Tuning an antibody against a GUN4-like domain

A phenylalanine on a target loop sat at the heart of this site, met by several antibody side chains at once. The target was a GUN4-like domain-containing protein from Cyanobacteriota, and the binder an antibody Fv. All structures and outcomes here were model predictions, untested in the lab.

Target sequence: MSNDNYYPRHSVDYSKLQQLLSEGKWREADYETYLVMLEVVGRKEGDWIRPEEIKNFPTTDLLAIDKLWIKYSSDKFGFSIQKKIYIDNKQSVEKLSIQDSGIISNESVEFVKRVGWQMDSYKDLIFDITQAPKGHLPGCWAFRFFGFGWYLMSHKGI

Starting antibody: VH: QVQLQQSGPGLVKPSQTLSLTCGISGDSDDDSIEFYNWLRQSPSRGLEWLGRTLLSSSWSNDYAVSMKSRITINPDTSRNQFSLQLNSVTPEDTAVYYCARDAPIETPLGTLMIEVWGRGTLVTVSS VL: QSVLTQPPSASGTPGQRVTISCSGSSSKIADSIINWYQQVPGKPPKLLIYYNNLRASGVSDRFSGSKSGTSASLAISGLQSEDEADYYCEAIDKNYTQSVFGGGTKLTVL

Predicted complex (target, then binder):
Amino acid sequence: MSNDNYYPRHSVDYSKLQQLLSEGKWREADYETYLVMLEVVGRKEGDWIRPEEIKNFPTTDLLAIDKLWIKYSSDKFGFSIQKKIYIDNKQSVEKLSIQDSGIISNESVEFVKRVGWQMDSYKDLIFDITQAPKGHLPGCWAFRFFGFGWYLMSHKGI
Amino acid sequence: QVQLQQSGPGLVKPSQTLSLTCGISGDSDDDSIEFYNWLRQSPSRGLEWLGRTLLSSSWSNDYAVSMKSRITINPDTSRNQFSLQLNSVTPEDTAVYYCARDAPIETPLGTLMIEVWGRGTLVTVSS
Amino acid sequence: QSVLTQPPSASGTPGQRVTISCSGSSSKIADSIINWYQQVPGKPPKLLIYYNNLRASGVSDRFSGSKSGTSASLAISGLQSEDEADYYCEAIDKNYTQSVFGGGTKLTVL
């Protein structure tokens, strides 16, 4: 399953993320999602993922994170939930990535409204699943990656 | 509120190294990620961006392509400052030099934009 | 190395609308975030518009920005004497690692 021939590559362990999600610890799970995404691309806490690293983010890891969020949120949260909301704004993500890959677009502004991200900082996210709108989490990819996170909405693996 | 204080010599001889320091003071938001820039301005070249750093040892600096071979920006987290070194200067490097801070980026619609500027330091390169 | 081109000067009378263009290669503008700065003589530049068309805090709604595939524009409506200044566009590239400024436009209010 893994490419164990690539020293010093490490498989990322999602067990902590799974535990946090299963316990309904949404704030901690969002921060852990930030940390595991950094680990996948070989970066440490306090850093962020660069445009090329998001564009080439391994599909297997992206799907693993997404499936955990979907499972424990009963289809309320997750990357694929967010991507469907993004696409349903009548704009192709491929069309956006041709003209303005990773740059904030009219679709990004509309997405922010629909998922309830009209706040001034990451700490203001709604981590109460009963109050948060559909697609509200995970928020880390949009708030912690300096606008580069929007490349995730055009990622071909989701 | 963040304020920027620049220091360094105003006269440098050709072929020598230009060195400036920018001190950062004011309200620090430890949860914010803040980028710091050096720029310069002259009548003949207008406003030029030279490079960008973060006060974190984990960041790789970005330098203007035209300046890469001569420029170094050094963050110093312990002194809350960052410096500019420009090697092998010529009279064409005469300019007002600015340090500047980008706005904190903590929103999905955030971007790099220069919000706070130092007062500027005129550096003359002359023999 | 890319160059952003602005007209060296622009003028208008009080109350008029003036536009200042910023052009470069089509991929340069299309793939970049555009910011606009105002510089009053003797002072450092001040941010007016960021991310193509968003106003910075405290900036009058008389200032607006726009971007199309080959150029960006700053528009000033209801021109006032205090708008007399130099105006610069900035393009930040697709990887957010390079910033390039236009040559600046000196705006005169007649």
């Amino acid at each position: 399953m893994s490419n164990d021939n690539y020293y010093p590559r490490h498989s990322v362990d999602y067990s902590k993320l799974q535990q946090l999600l299963s316990e309904g610890k949404w704030r901690e799970a969002d921060y852990e999602t930030y940390l595991v995404m950094l680990e996948v691309v070989g970066r440490k806490e306090g850093d962020w993922i660069r445009p090329e690293e998001i564009k080439n983010f391994p599909t297997t890891d992206l799907l693993a994170i997404d499936k955990l969020w979907i499972k424990y949120s009963s289809d309320k949260f997750g990357f694929s939930i967010q991507k469907k909301i993004y696409i349903d704004n009548k704009q192709s993500v491929e069309k956006l990535s041709i003209q303005d890959s990773g740059i904030i677009s009219n679709e990004s502004v509309e997405f922010v409204k629909r998922v309830g991200w009209q706040m001034d900082s990451y700490k203001d996210l709604i981590f109460d699943i009963t109050q948060a709108p559909k697609g509200h989490l995970p928020g880390c990819w949009a708030f912690r990656f300096f606008g580069f996170g929007w490349y995730l909405m055009s990622h071909k693996g989701i | 509120q963040v304020q920027l204080q620049q220091s360094g010599p105003g006269l440098v001889k050709p072929s020598q190294t230009l060195s400036l320091t920018c001190g950062i003071s004011g309200d620090s938001d430890d949860d914010s990620i803040e980028f710091y820039n050096w720029l310069r301005q002259s009548p003949s070249r207008g406003l030029e961006w030279l490079g960008r750093t973060l006060l974190s040892s984990s960041w790789s600096n970005d330098y203007a392509v035209s300046m890469k071979s001569r420029i170094t920006i050094n963050p110093d987290t312990s002194r809350n400052q960052f410096s500019l070194q420009l090697n092998s200067v010529t009279p064409e490097d005469t300019a007002v030099y600015y340090c500047a801070r980008d706005a904190p980026i903590e929103t999905p619609l955030g971007t790099l934009m220069i919000e706070v500027w130092g007062r500027g330091t005129l550096v003359t390169v002359s023999s | 190395q890319s160059v952003l081109t602005q007209p060296p000067s622009a003028s208008g009378t009080p109350g008029q609308r003036v536009t200042i263009s910023c052009s470069g290669s089509s991929s340069k503008i299309a793939d970049s975030i555009i910011n606009w700065y105002q510089q009053v003589p003797g002072k450092p530049p001040k941010l007016l518009i960021y991310y193509n068309n968003l106003r910075a805090s405290g900036v009058s709604d008389r200032f607006s920005g726009s971007k199309s595939g080959t150029s960006a524009s700053l528009a000033i409506s209801g021109l006032q004497s205090e708008d007399e200044a130099d105006y610069y566009c900035e393009a930040i590239d697709k990887n957010y690692t390079q910033s390039v400024f236009g040559g600046g436009t000196k705006l005169t209010v007649l």

Numbering runs sequentially along each chain. Antibody residues are marked VH or VL, and unmarked residues belong to the target.

That phenylalanine, Phe146, initially lay against VH Ile33, VH Phe35 and VH Ile105. The tip of CDR-H3 reached a hydrophobic patch around Val112, while VL touched Ile103, Ile104 and Phe148. Each variant was compared with the parent sequence, the best design up to that point.

Changing VH Ile105 to Thr, in CDR-H3, left predicted binding about the same. The smaller, more polar threonine gave up isoleucine's packing against Phe146, suggesting that this contact was dispensable. The parent sequence stayed.

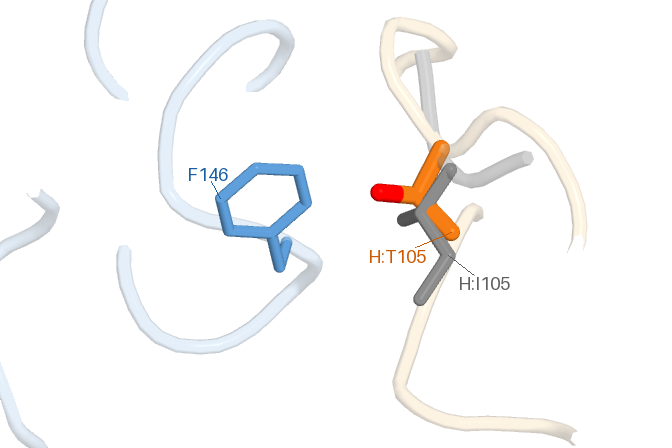
VH Ile105 to Thr beside Phe146, with the old side chain gray, the new one orange and target residues blue. These views use one predicted model apiece and draw its polar contacts as dashes; only those that persist from model to model count as bonds in the text.

VH Phe35 to Ser, VL Asn95 to Trp and VL Tyr96 to Leu together probably did not alter affinity in the model. In CDR-H1, serine kept Trp48 but lost Phe146. In CDR-L3, tryptophan spread across Pro51, Glu52, Lys55 and Tyr151, while leucine held Phe148. Gains and losses may have cancelled, and none of the changes was kept.

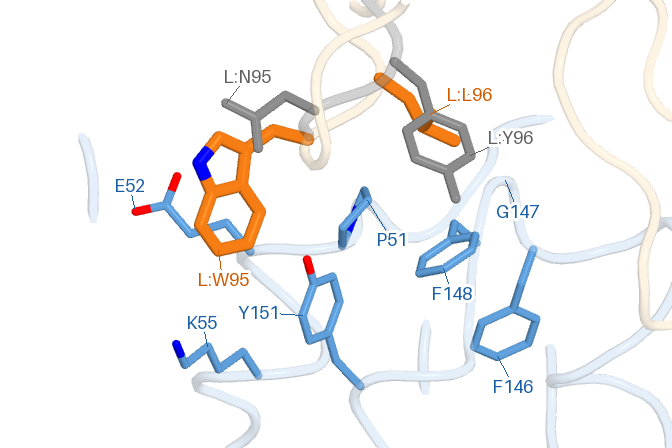
VL Asn95 to Trp and VL Tyr96 to Leu near Pro51, Phe148 and Tyr151.

With VH Pro108 to Gly, VL Ile33 to Arg and VL Tyr96 to Arg, binding was expected to suffer, and the variant was dropped. The model could not place the antibody reliably. VH Pro108 had nestled against Val112, Trp117, Ala142, Phe143 and Trp150, which glycine could hardly fill, though charge on the hydrophobic VL contacts could also have been responsible.

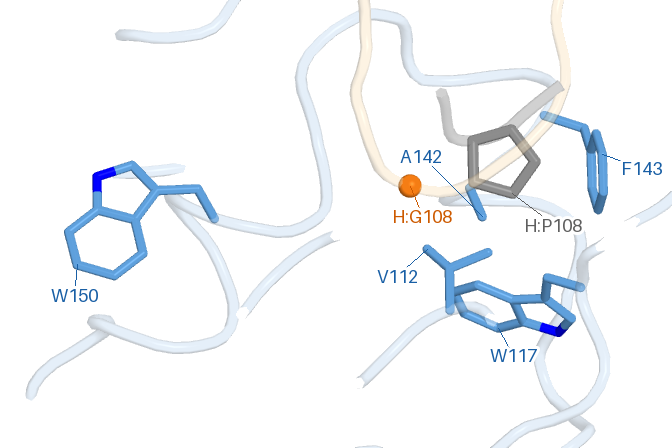
VH Pro108 to Gly among Val112, Trp117, Ala142, Phe143 and Trp150.

Once VH Ile105 to Phe, VH Pro108 to Leu and VL Ile33 to Leu were made, the modelled interaction held level. The antibody shifted, with VH Phe105 against Phe146 and VL Leu33 off the target. VH Leu108 retained only Val112 and Trp150, but VH Thr107 moved onto Val112 and Trp117, perhaps compensating. The parent sequence stood.

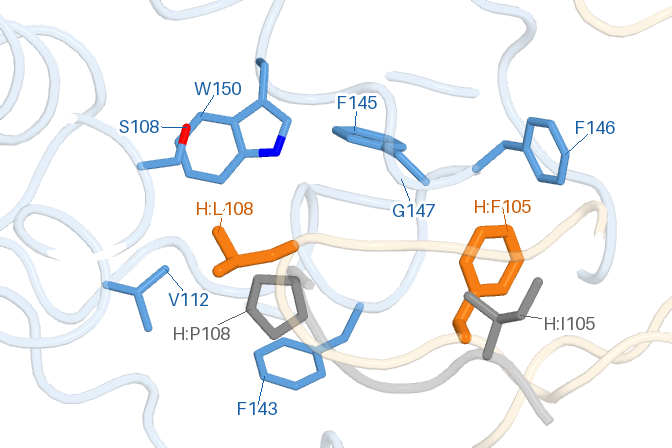
VH Pro108 to Leu and VH Ile105 to Phe near Val112, Phe146 and Trp150.

VH Thr107 to Ile probably made no difference to predicted affinity and was not kept. Threonine had rested on Asp120, whereas isoleucine only grazed it. In the shifted pose, VH Pro108 lost its backbone hydrogen bond to Trp150 while VH Asp29 gained a hydrogen bond to Ser121, possibly an even trade.

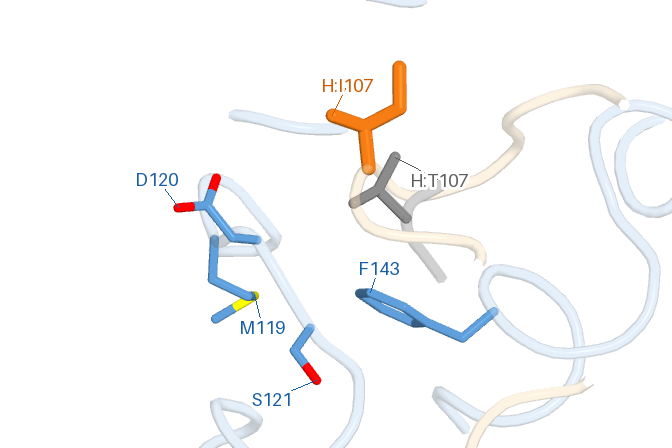
VH Thr107 to Ile near Met119, Asp120 and Phe143.

Combining VH Ile105 to Val, VH Pro108 to Leu and VH Leu109 to Asp left expected binding essentially untouched. As the pose moved, valine still met Phe146 and leucine covered proline's patch. Aspartate abandoned Ile104, Val109 and Val112, so that packing seemed less important than it looked. Again the parent sequence remained.

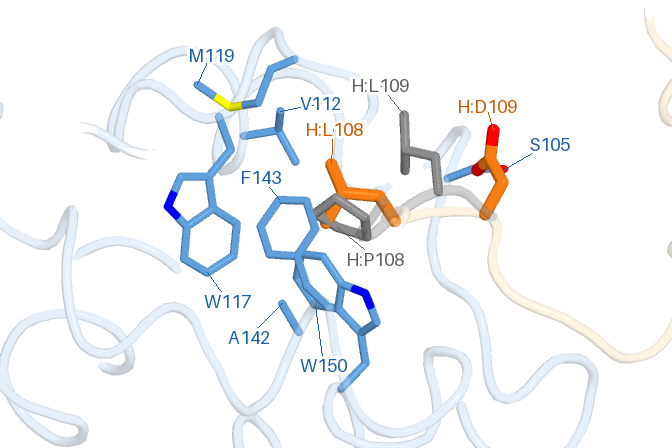
VH Pro108 to Leu and VH Leu109 to Asp near Val112, Trp117 and Trp150.

When VH Leu55 was changed to Tyr, in CDR-H2, the predicted interaction strengthened, and this became the parent sequence. Neither side chain touched the target consistently. Nearby VH Ser58 gained a hydrogen bond to the Glu45 backbone, so the benefit may have come indirectly, through the loop's shape.

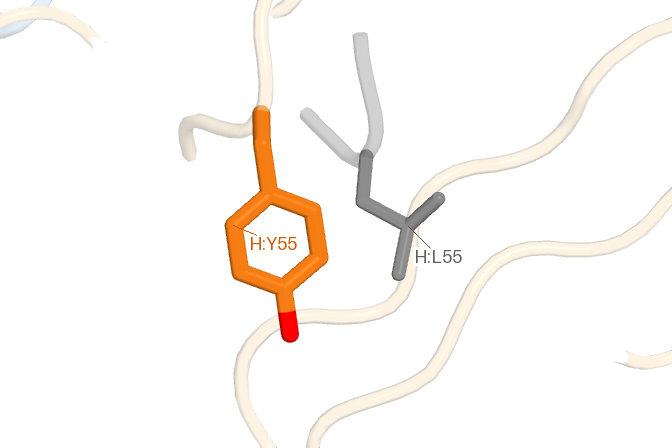
VH Leu55 to Tyr, with no target residue close enough to draw.

VH Ser58 to Glu probably lowered affinity, according to the model, and was discarded. Glutamate formed a salt bridge with Lys44, but serine's bond to Glu45 disappeared, as did a salt bridge between VH Asp31 and Arg144. The new charge pair apparently did not repay those losses.

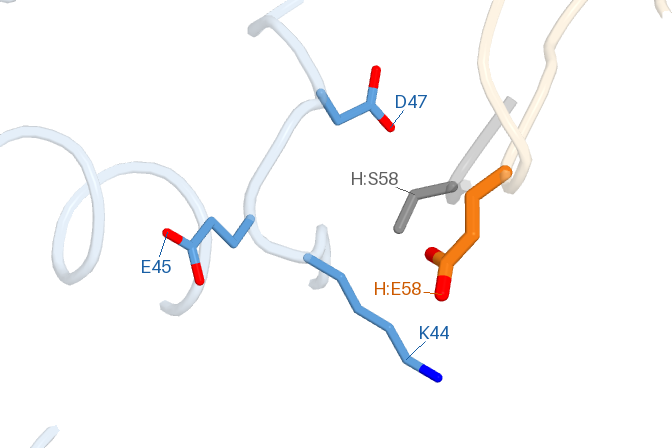
VH Ser58 to Glu near Lys44, Glu45 and Asp47.

With VH Phe35 to Glu, VH Leu54 to Tyr and VH Gly110 to Val, expected binding was severely compromised. No dependable pose emerged, and the changes were dropped. Glutamate put charge where a ring had met Trp48 and Phe146, tyrosine replaced a leucine lying on Asp47 and Trp48, and valine may have strained CDR-H3. Any of these could have contributed.

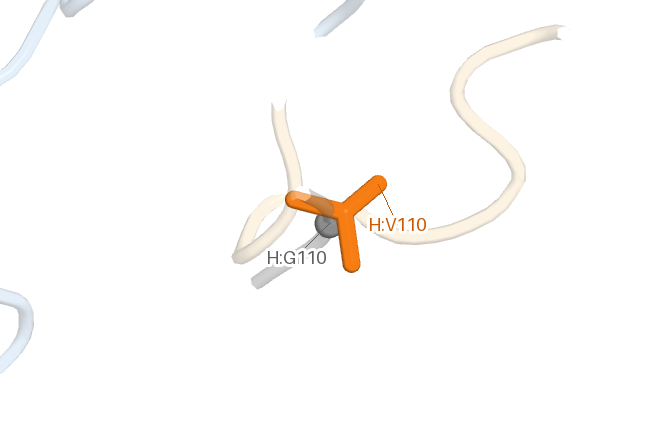
VH Gly110 to Val, with no target residue within drawing range.

Once VH Glu106 to Ile, VH Thr111 to Phe and VL Ile33 to Leu were introduced, the modelled interaction weakened, so the parent sequence stayed. VH Glu106 had shared a backbone hydrogen bond with Ser121, while the other positions made little contact. New hydrophobic bulk may have disturbed CDR-H3, but the pose was too uncertain to tell.

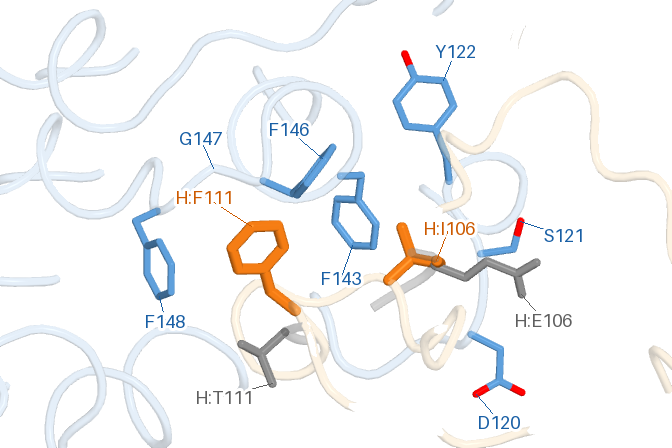
VH Glu106 to Ile and VH Thr111 to Phe near Ser121, Phe143 and Phe146.

VH Ser60 to Thr, in CDR-H2, probably reduced predicted affinity and was set aside. Both residues hydrogen-bonded to Arg50, so the contacts did not explain the cost of the extra methyl group.

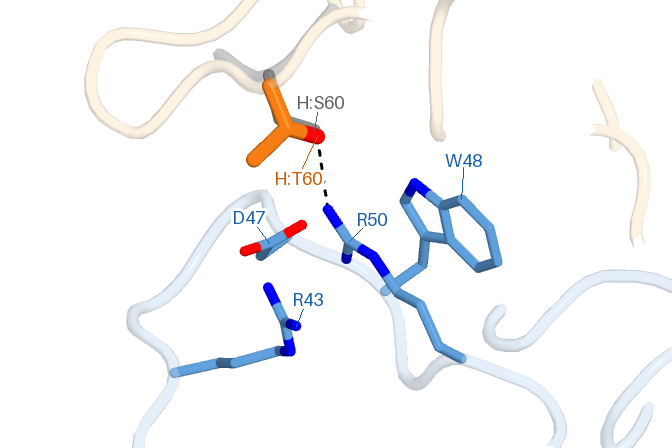
VH Ser60 to Thr near Asp47, Trp48 and Arg50.

With VH Ile105 to Thr, VH Glu106 to His and VL Lys94 to Ser, binding was expected to improve, and all three were carried forward. Threonine now packed against Phe143 and Phe146 and hydrogen-bonded to the Phe143 backbone, which isoleucine's side chain cannot do. Histidine gave up Ser121, serine brushed Pro51 and Tyr151, and VH Asp31 reached Tyr122. Since threonine alone had been neutral earlier, any benefit from it probably depended on context.

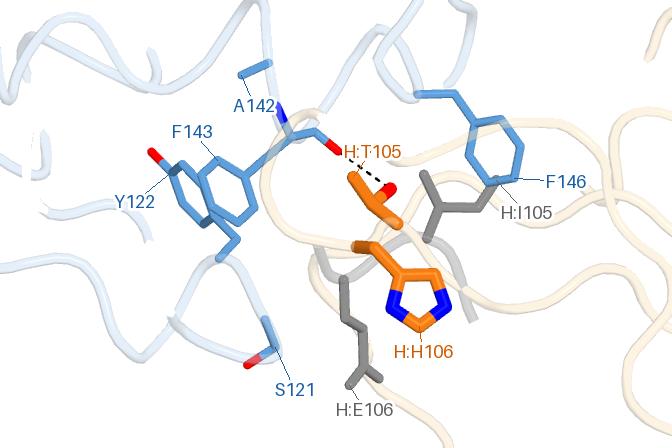
VH Glu106 to His and VH Ile105 to Thr near Ser121, Phe143 and Phe146.

After VL Ser94 to Tyr, VL Asn95 to Met and VL Tyr96 to Asn, the modelled interaction was greatly weakened, and the variant was rejected. VL Tyr94 took up Phe148 as VL Asn96 let it go, and methionine reached Lys55 and Tyr151. The antibody shifted, losing VH contacts with Gly46, Trp48 and Tyr122, so remodelling CDR-L3 seemingly unseated the other chain.

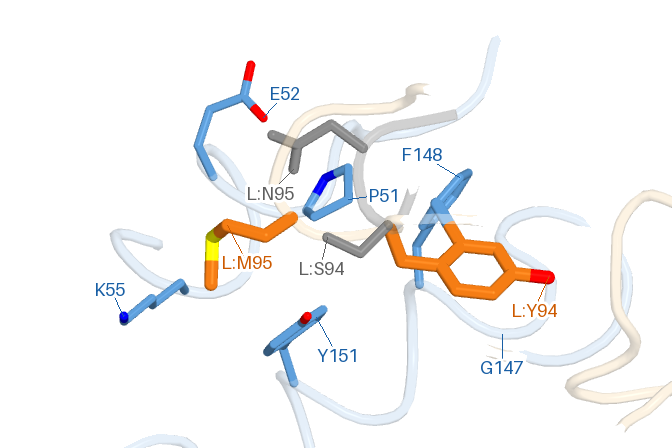
VL Ser94 to Tyr and VL Asn95 to Met near Pro51, Lys55, Phe148 and Tyr151.

VL Tyr51 to Trp, VL Ser94 to Tyr and VL Tyr96 to Trp probably lowered computed affinity and were not retained. All three rings met Phe148, but CDR-L2 lost VL Tyr51's hydrogen bond to the Ile104 backbone, and VH lost contacts with Trp48, Arg50 and Phe143. Extra aromatic packing apparently came at the expense of fit elsewhere.

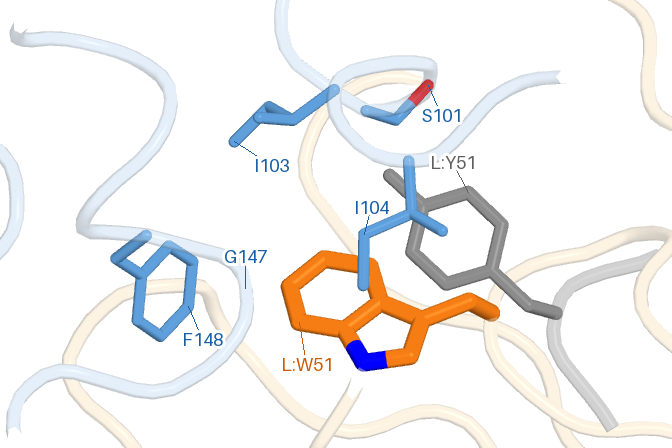
VL Tyr51 to Trp near Ile103, Ile104 and Phe148.

With VH Leu54 to Phe, VH Ser57 to Asn and VH Asp102 to Asn, expected binding improved, giving a new parent sequence. The new side chains hardly touched the target, and position 54 left Asp47 and Trp48. In the shifted pose, however, VH His106 and VH Thr107 formed backbone-to-backbone hydrogen bonds with Tyr122 and Phe143, respectively. This reseating of CDR-H3 plausibly explained the gain, though no single change could be credited.

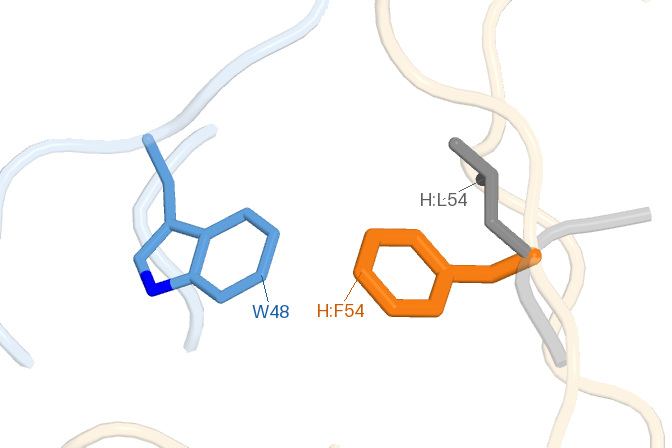
VH Leu54 to Phe near Trp48, with the old antibody laid onto the new pose.

Once VH Asn57 to Ser, VH Thr105 to Ile and VL Ser94 to Lys restored those starting residues, the predicted interaction weakened sharply, so the parent sequence stayed. Serine remained peripheral and isoleucine still met Phe146. Lysine lost its predecessor's contact with Phe148 and sat close to Lys55, suggesting repulsion. Backbone-directed hydrogen bonds from VH Thr107 to Phe143 and VL Tyr51 to Phe146 also vanished and may have added to the loss.

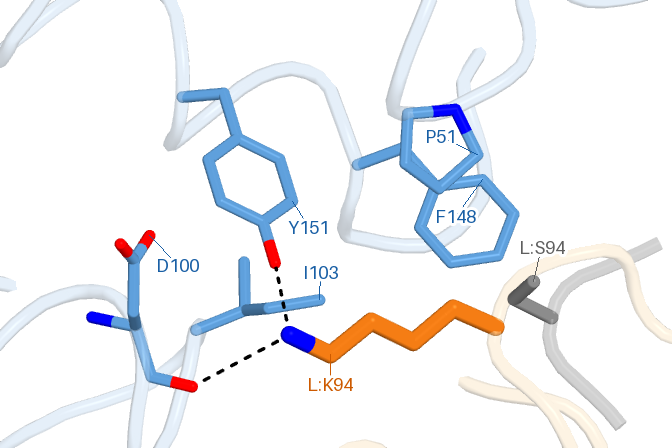
VL Ser94 to Lys near Pro51, Phe148 and Tyr151.

The best design therefore carried VH Phe54, Tyr55, Asn57, Asn102, Thr105 and His106, plus VL Ser94. It was predicted to bind far better than the starting antibody, with moderate confidence in the interface.

Final antibody: VH: QVQLQQSGPGLVKPSQTLSLTCGISGDSDDDSIEFYNWLRQSPSRGLEWLGRTFYSNSWSNDYAVSMKSRITINPDTSRNQFSLQLNSVTPEDTAVYYCARNAPTHTPLGTLMIEVWGRGTLVTVSS VL: QSVLTQPPSASGTPGQRVTISCSGSSSKIADSIINWYQQVPGKPPKLLIYYNNLRASGVSDRFSGSKSGTSASLAISGLQSEDEADYYCEAIDSNYTQSVFGGGTKLTVL

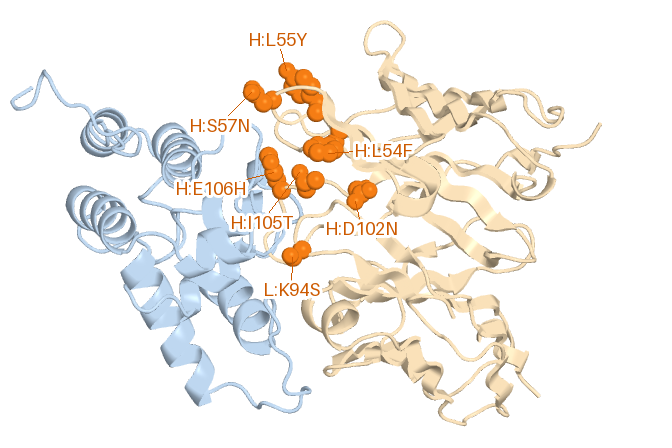
The final complex, with the target pale blue, the antibody pale orange and side chains that differ from the start as orange spheres.

Overall, the predictions favored a CDR-H3 whose backbone paired with Tyr122 and Phe143, with threonine and histidine at VH 105 and 106. VH 108 suited a nonpolar side chain, proline or leucine, against Val112 and Trp150. VH Phe35 and VH Leu112 covered Phe146, and VL Tyr51 bonded to its backbone while packing on Ile104. At the edges, the model favored small serines at VH 58, VH 60 and VL 94, and aromatic residues at VH 54 and 55 in their Phe-Tyr combination, while VH Asp31 paired with Arg144.

The clearest things to avoid were glutamate at VH 58 and threonine at VH 60, each tested alone. Combined changes also argued against lysine near Lys55, crowding Phe148 with large rings, glycine at VH 108, and charge at VH 35, VL 33 or VL 96. In these predictions, an added contact was worth little if the rest of the interface loosened to accommodate it.